Interviewer: The target is lactoylglutathione lyase, with this sequence: MTRMIFVNLPVANLPASMAFYEALGFTNNAQFTDDTAACMVWSEAIYVMLLTHGKWRTFTDRPICPATSSEVSLALALDSREAVDAMNATAAVHGGAADINPVQDLGFMYGRDLTDPDGHVWGPFWMDPAAIPAQ

The starting design is a 74-residue minibinder: DSLYKYRIPVTIKSKDINRFLKMLEEEEKAKELIKKVEVSPSKDGKYDVVLYADDEEGYDFAVAFVYLFLVLIR

Folding the sequences together gives this model.
């Protein structure tokens, strides 16, 4: 059985968040989308369900985290340094924030952290599979 | 041993059952991956639904479908 993850994220403006995630490369599954929830697919095993605050509160009474605070960072392995750069730039123009932390450039690994419009942290990165330590 | 390798049960309120079945019918993957759908009345105006699959791809599809549906209607 394939191990799957469904990440539920509370959002203030569902259409804006849908556009943001589509711009990052997620695909909207319209069948599981309405005015309270949007299913955003990264792969057949990785889903983000964007939930209005009203929908979110049907699941839990825990407070929604302020946009300036983070409990989790979600990393995405991408195919190249250029893909990392492109995603970071896309976040800035679609209502998120680029480079919320210092760039991580270790030679064998390259990452740039961003947030969505609600302050949810994503860390796209590239890891060179052919990297061989110098010594 | 059952006739089908995987069963995925869900209980659905009567107000949601027609939407569930319609959404399932609209999925092209379901025609290939879901081998049988059983629907029976349950207590308190609900329906017990079982999706049957023969392989892991069918199981994974059914689990995702059911979970996403339950989030959507909640």

Designer: Every structure and binding outcome here is a computed prediction, not a measurement.

Interviewer: With the starting design as the template, would you keep the binder mutant Leu68Asn or drop it?

Designer: Drop it; predicted binding suffers. Leu68, in the binder's third helix, nestles among the target's Phe6, Phe32, Cys39, Tyr47 and Met49. Asparagine reaches only Phe32 and Met49, and its polar amide is probably a poor match for such a greasy pocket.

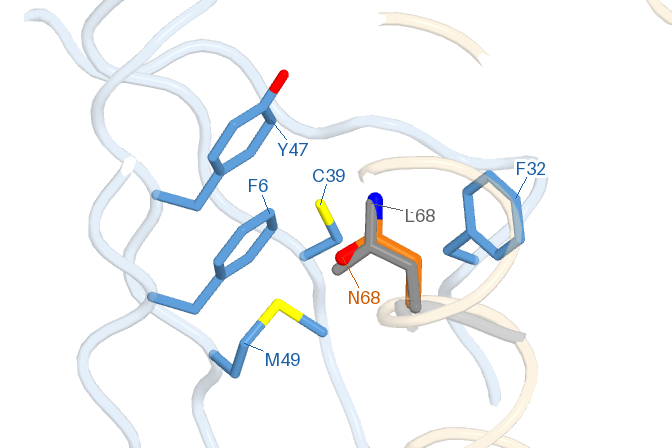
Leu68Asn, with the old side chain in gray, the new one in orange, and target residues Phe6, Phe32, Cys39, Tyr47 and Met49 in blue. Each close-up shows one of several predicted models, with close polar atoms joined by dashes; the discussion ignores those that don't recur across predictions.

Interviewer: Does Val63Phe+Arg74Val improve complementarity with the target?

Designer: No, modelled binding worsens. In the template, Val63 rests against target Met4, while the terminal Arg74 lies along target Thr58 and Phe59 and hydrogen-bonds to the Thr58 backbone. The mutant cannot be placed reliably, so its contacts are unknown, and this pair alone cannot tell us which mutation is responsible.

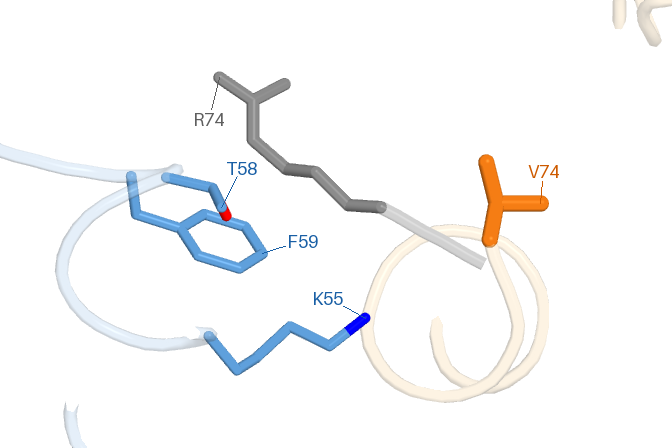
Arg74Val, with the mutant laid onto the template's pose, beside target Lys55, Thr58 and Phe59.

Interviewer: In which direction does Leu72Ile push binding?

Designer: Nowhere much; the prediction stays put, and so does the template. Leu72, late in the third helix, touches target Phe32, Thr33 and Asp34, and its backbone hydrogen-bonds to target Lys55. Isoleucine retains the Phe32 contact and that bond, which suggests the others matter less.

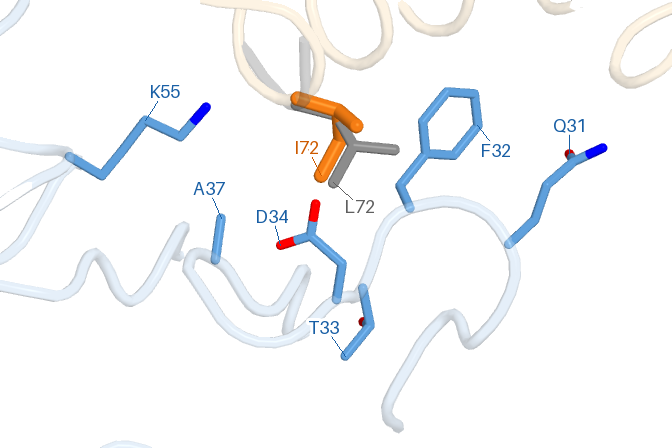
Leu72Ile amid target Gln31, Phe32, Thr33, Asp34, Ala37 and Lys55.

Interviewer: Does Leu68Val make this a better binder?

Designer: No, it is predicted to be a worse one, so Leu68 stays. There is no trustworthy pose to inspect. Valine is hydrophobic but shorter, so it may fail to fill the pocket around target Phe6 and Met49, and it is also less favorable in a helix.

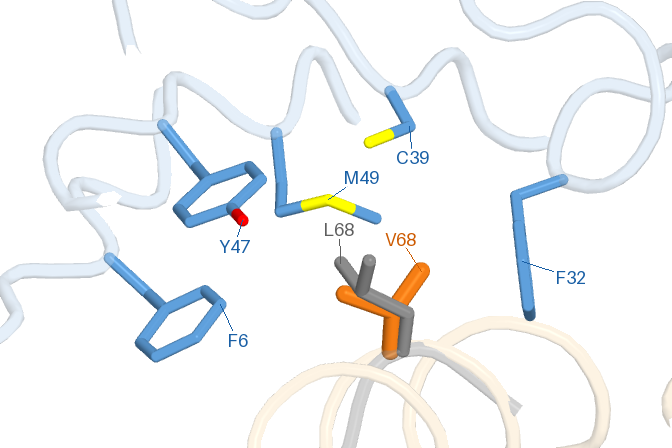
Leu68Val with target Phe6, Phe32, Cys39, Tyr47 and Met49.

Interviewer: Is the Phe65Tyr mutant worse at binding than the template?

Designer: No, the two are computed to be about equivalent, and Phe65 is retained. Either ring leans from the third helix onto target Phe32, and the added hydroxyl appears to make little difference.

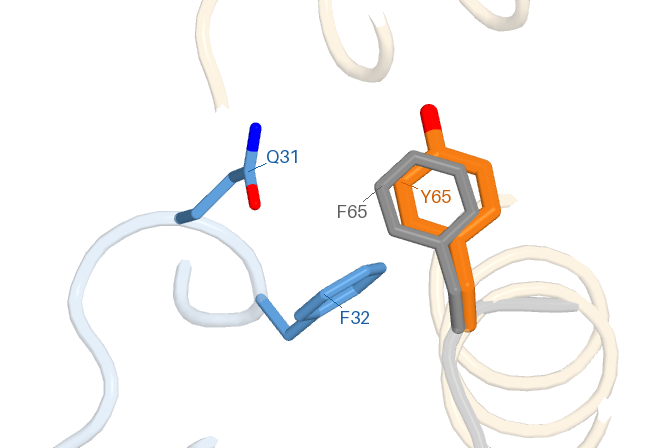
Phe65Tyr next to target Gln31 and Phe32.

Interviewer: Would you keep Val71Asp or drop it?

Designer: Drop it; binding is expected to suffer. Val71, in the third helix, sits against target Met49 and Phe59. The mutant's placement is uncertain, but a carboxylate would probably pay dearly for shedding water beside those nonpolar side chains.

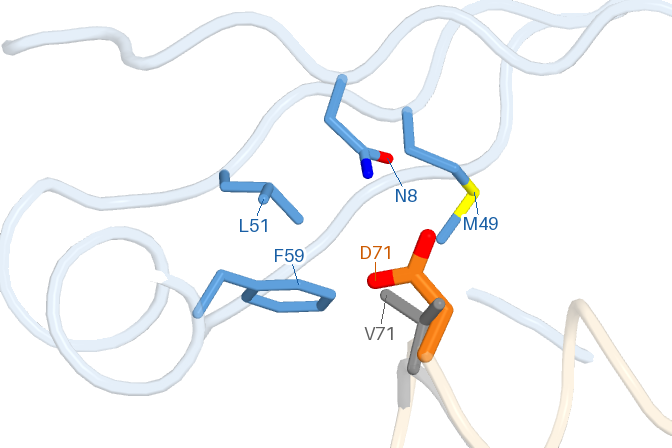
Val71Asp with target Asn8, Met49, Leu51 and Phe59.

Interviewer: Does Glu26Leu+Val71Asp give a better fit to the target?

Designer: No, predicted binding worsens, and neither mutation is kept. Glu26, in the first helix, only grazes target Gln31. Leucine makes fuller contact, and binder Glu27 gains a hydrogen bond to the same glutamine. Asp71 takes valine's place against target Met49 and Phe59, and since it is unfavorable alone, it is the likelier cause.

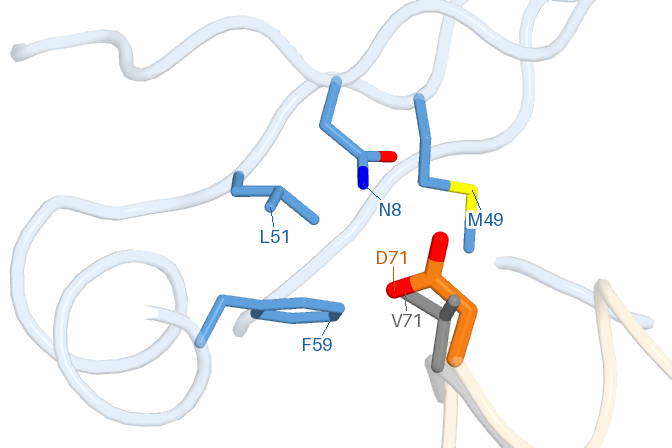
Val71Asp in the double mutant, near target Asn8, Met49, Leu51 and Phe59.

Interviewer: Which way does Arg74Val alone push binding?

Designer: Downward, in the prediction, so the template stands. Valine still meets target Thr58 and Phe59, and its backbone picks up a hydrogen bond to target Lys55. It loses arginine's bond to the Thr58 backbone, however, which suggests that a polar side chain is useful here. Val63Phe therefore need not be to blame for the earlier pair's result.

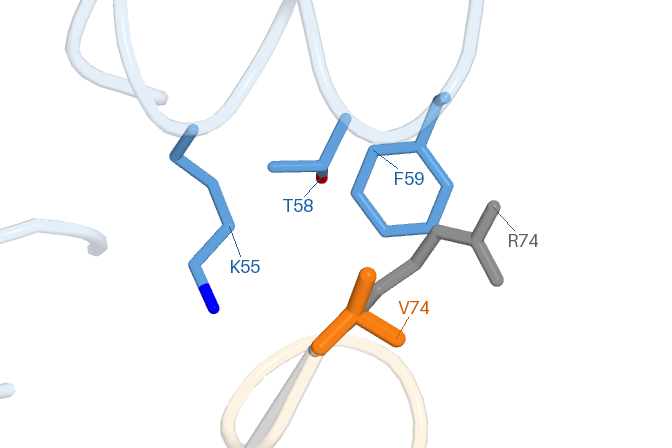
Arg74Val beside target Lys55, Thr58 and Phe59.

Interviewer: Does Glu27Asn make for a better binder?

Designer: Yes, by prediction it does, and this mutant becomes the template. Glu27, in the loop after the first helix, simply lies against target Gln31, whereas asparagine hydrogen-bonds to it. A short, neutral amide that can both donate and accept may be a better partner for glutamine.

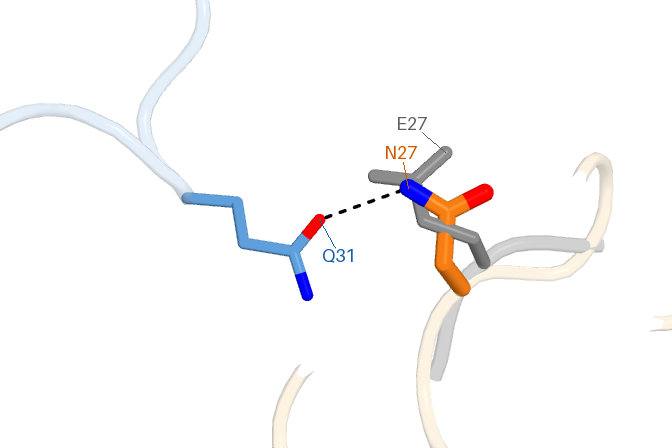
Glu27Asn alongside target Gln31.

Interviewer: Is Ile73Thr+Arg74His worse at binding than this new template?

Designer: No, it is predicted to be better, and both mutations are carried forward. Binder residue 73, ending the third helix, only brushes target Lys55 in either form. His74 keeps contact with target Thr58 and Phe59, and hydrogen-bonds to the threonine's side chain where arginine used its backbone. Target Lys55 also gains a bond to the binder backbone at 74 and loses the one at 71. The rearranged bonds may explain the gain, but neither mutation can be credited alone.

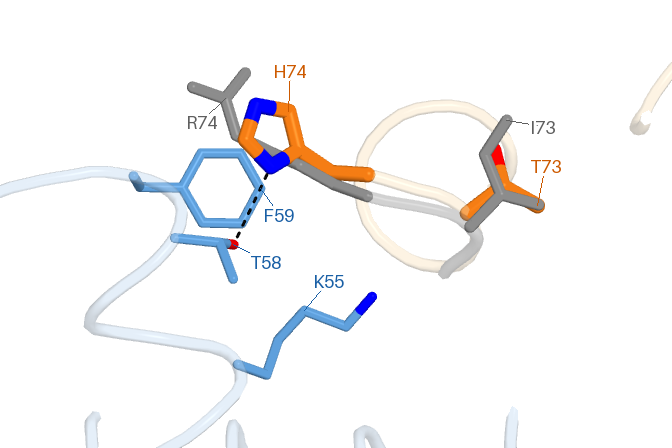
Ile73Thr+Arg74His with target Lys55, Thr58 and Phe59.

Interviewer: Is Phe65Leu one to keep or to drop?

Designer: One to drop; computed binding suffers. Leucine still contacts target Phe32, so the contacts alone don't explain the decline. Since tyrosine is tolerated here, my inference is that an aromatic ring suits Phe32 better than a branched aliphatic group does.

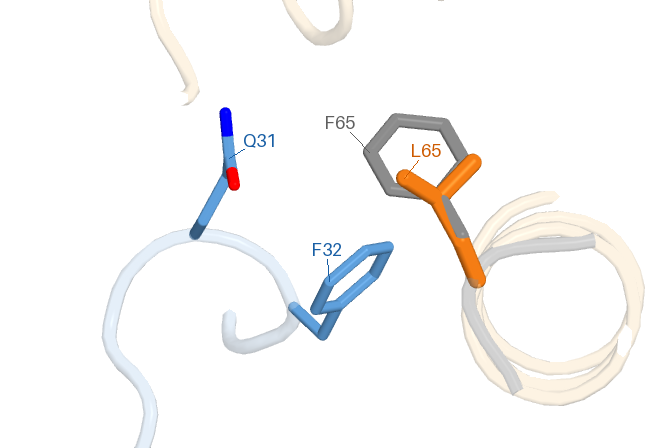
Phe65Leu near target Gln31 and Phe32.

Interviewer: Does Val71Thr improve complementarity at the interface?

Designer: No, modelled binding is essentially unchanged, and Val71 stays. Threonine has much the same branched shape and also meets target Met49 and Phe59. The site seems to accept a neutral hydroxyl more readily than aspartate's charge.

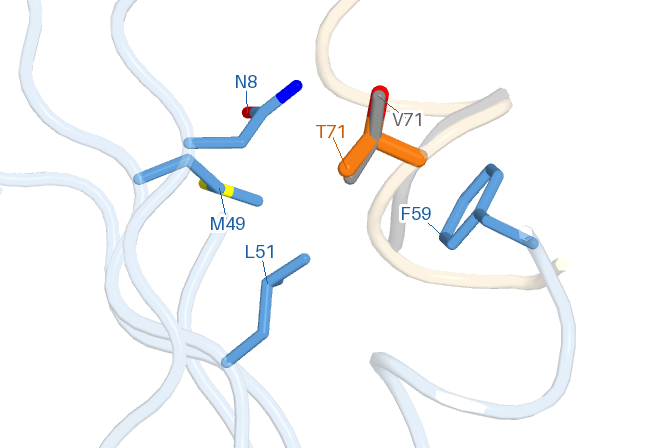
Val71Thr among target Asn8, Met49, Leu51 and Phe59.

Interviewer: In which direction does His74Asn move binding?

Designer: Neither; predicted binding holds about level, so His74 remains. Asparagine lies less snugly on target Thr58 but hydrogen-bonds to both its side chain and its backbone, while preserving the links to target Lys55 and Phe59. That fits the idea that bonding to Thr58 matters, as arginine, histidine and asparagine all manage it and valine does not.

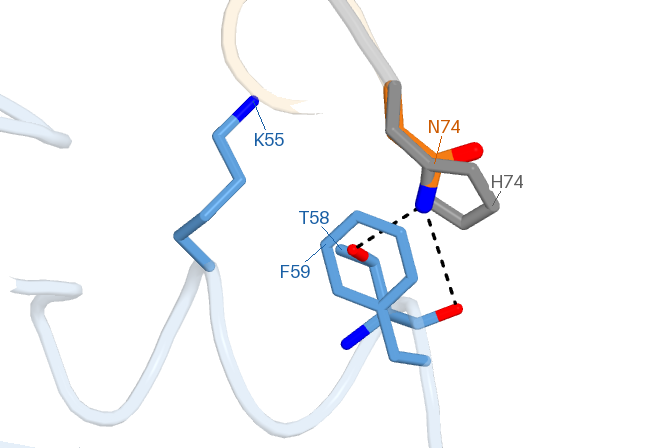
His74Asn next to target Lys55, Thr58 and Phe59.

Interviewer: Does Tyr67Glu make the binder any better?

Designer: Yes, it is expected to bind better, and the mutation joins the template. Tyr67, in the third helix, touches target Phe6 and hydrogen-bonds to target Asn8. Glutamate keeps the Phe6 contact and loses the bond, so the contacts don't account for the gain. Less bulk or a steadier helix might contribute, but that is conjecture.

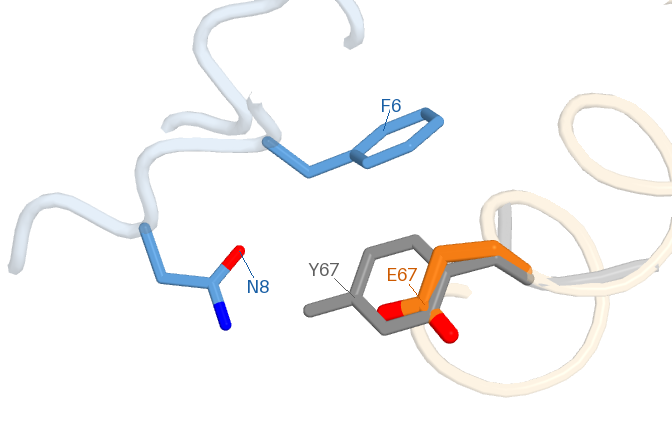
Tyr67Glu with target Phe6 and Asn8.

Interviewer: Does Phe65Ser bind less well than the updated template?

Designer: Yes, it is predicted to be worse and is set aside. Serine scarcely reaches target Phe32, where phenylalanine makes solid contact. Binder Phe69 now settles against Phe32, apparently without making up the difference, which again points to an aromatic ring at 65.

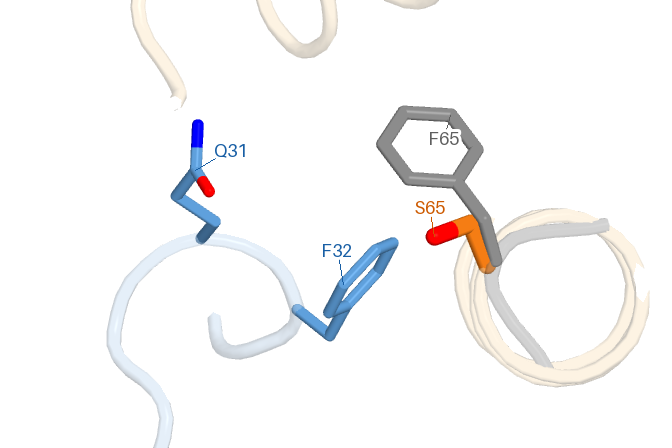
Phe65Ser beside target Gln31 and Phe32.

Interviewer: Would you keep or drop Glu56Leu+Phe69Arg?

Designer: Drop it; predicted binding suffers badly. Glu56, early in the third helix, touches target Met1 and hydrogen-bonds to its backbone. Leucine keeps the contact but cannot make the bond. Binder residue 69 only skims target Phe32 as either phenylalanine or arginine. The lost bond may be costly, or arginine may disturb the binder's own packing, and the two effects cannot be separated.

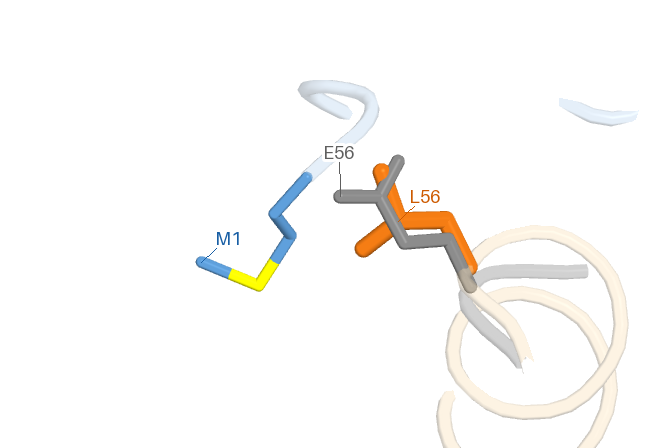
Glu56Leu alongside target Met1.

Interviewer: Which design comes out best overall?

Designer: The one carrying Glu27Asn+Tyr67Glu+Ile73Thr+Arg74His. It is predicted to bind far better than the starting design, and its interface is modelled with confidence.

Its sequence is: DSLYKYRIPVTIKSKDINRFLKMLEENEKAKELIKKVEVSPSKDGKYDVVLYADDEEGYDFAVAFVELFLVLTH

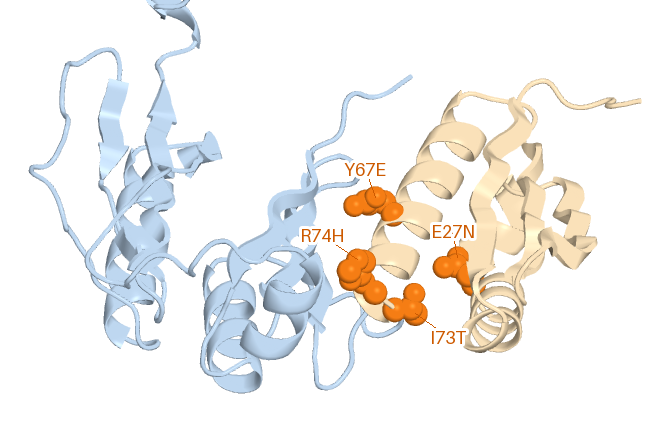
The whole final complex, with the target in pale blue, the binder in pale orange, and side chains that differ from the start as orange spheres.

Interviewer: What does this target want from a binder?

Designer: The predictions favor a helix that lays a largely hydrophobic face across the target. Binder position 68 suits leucine, which reaches target Phe6, Phe32, Cys39, Tyr47 and Met49. Target Phe32 is well served by an aromatic ring at binder 65 and leucine or isoleucine at 72. At 71, a compact, uncharged valine or threonine fits against target Met49 and Phe59.

Around that core, they favor polar partners: asparagine at binder 27 for target Gln31, and histidine or asparagine at 74 for target Thr58, both seen only alongside binder Thr73. Glutamate is preferred to tyrosine at 67, for unclear reasons. The best design also retains hydrogen bonds from its Glu56 and Asp60 to target Met1 and Thr2, respectively, and a salt bridge from its Lys29 to target Glu44, although no mutant isolates their worth.

The predictions argue against shortening binder residue 68 or making it polar, removing the ring at 65, placing aspartate at 71 or valine at 74, and introducing Glu56Leu+Phe69Arg.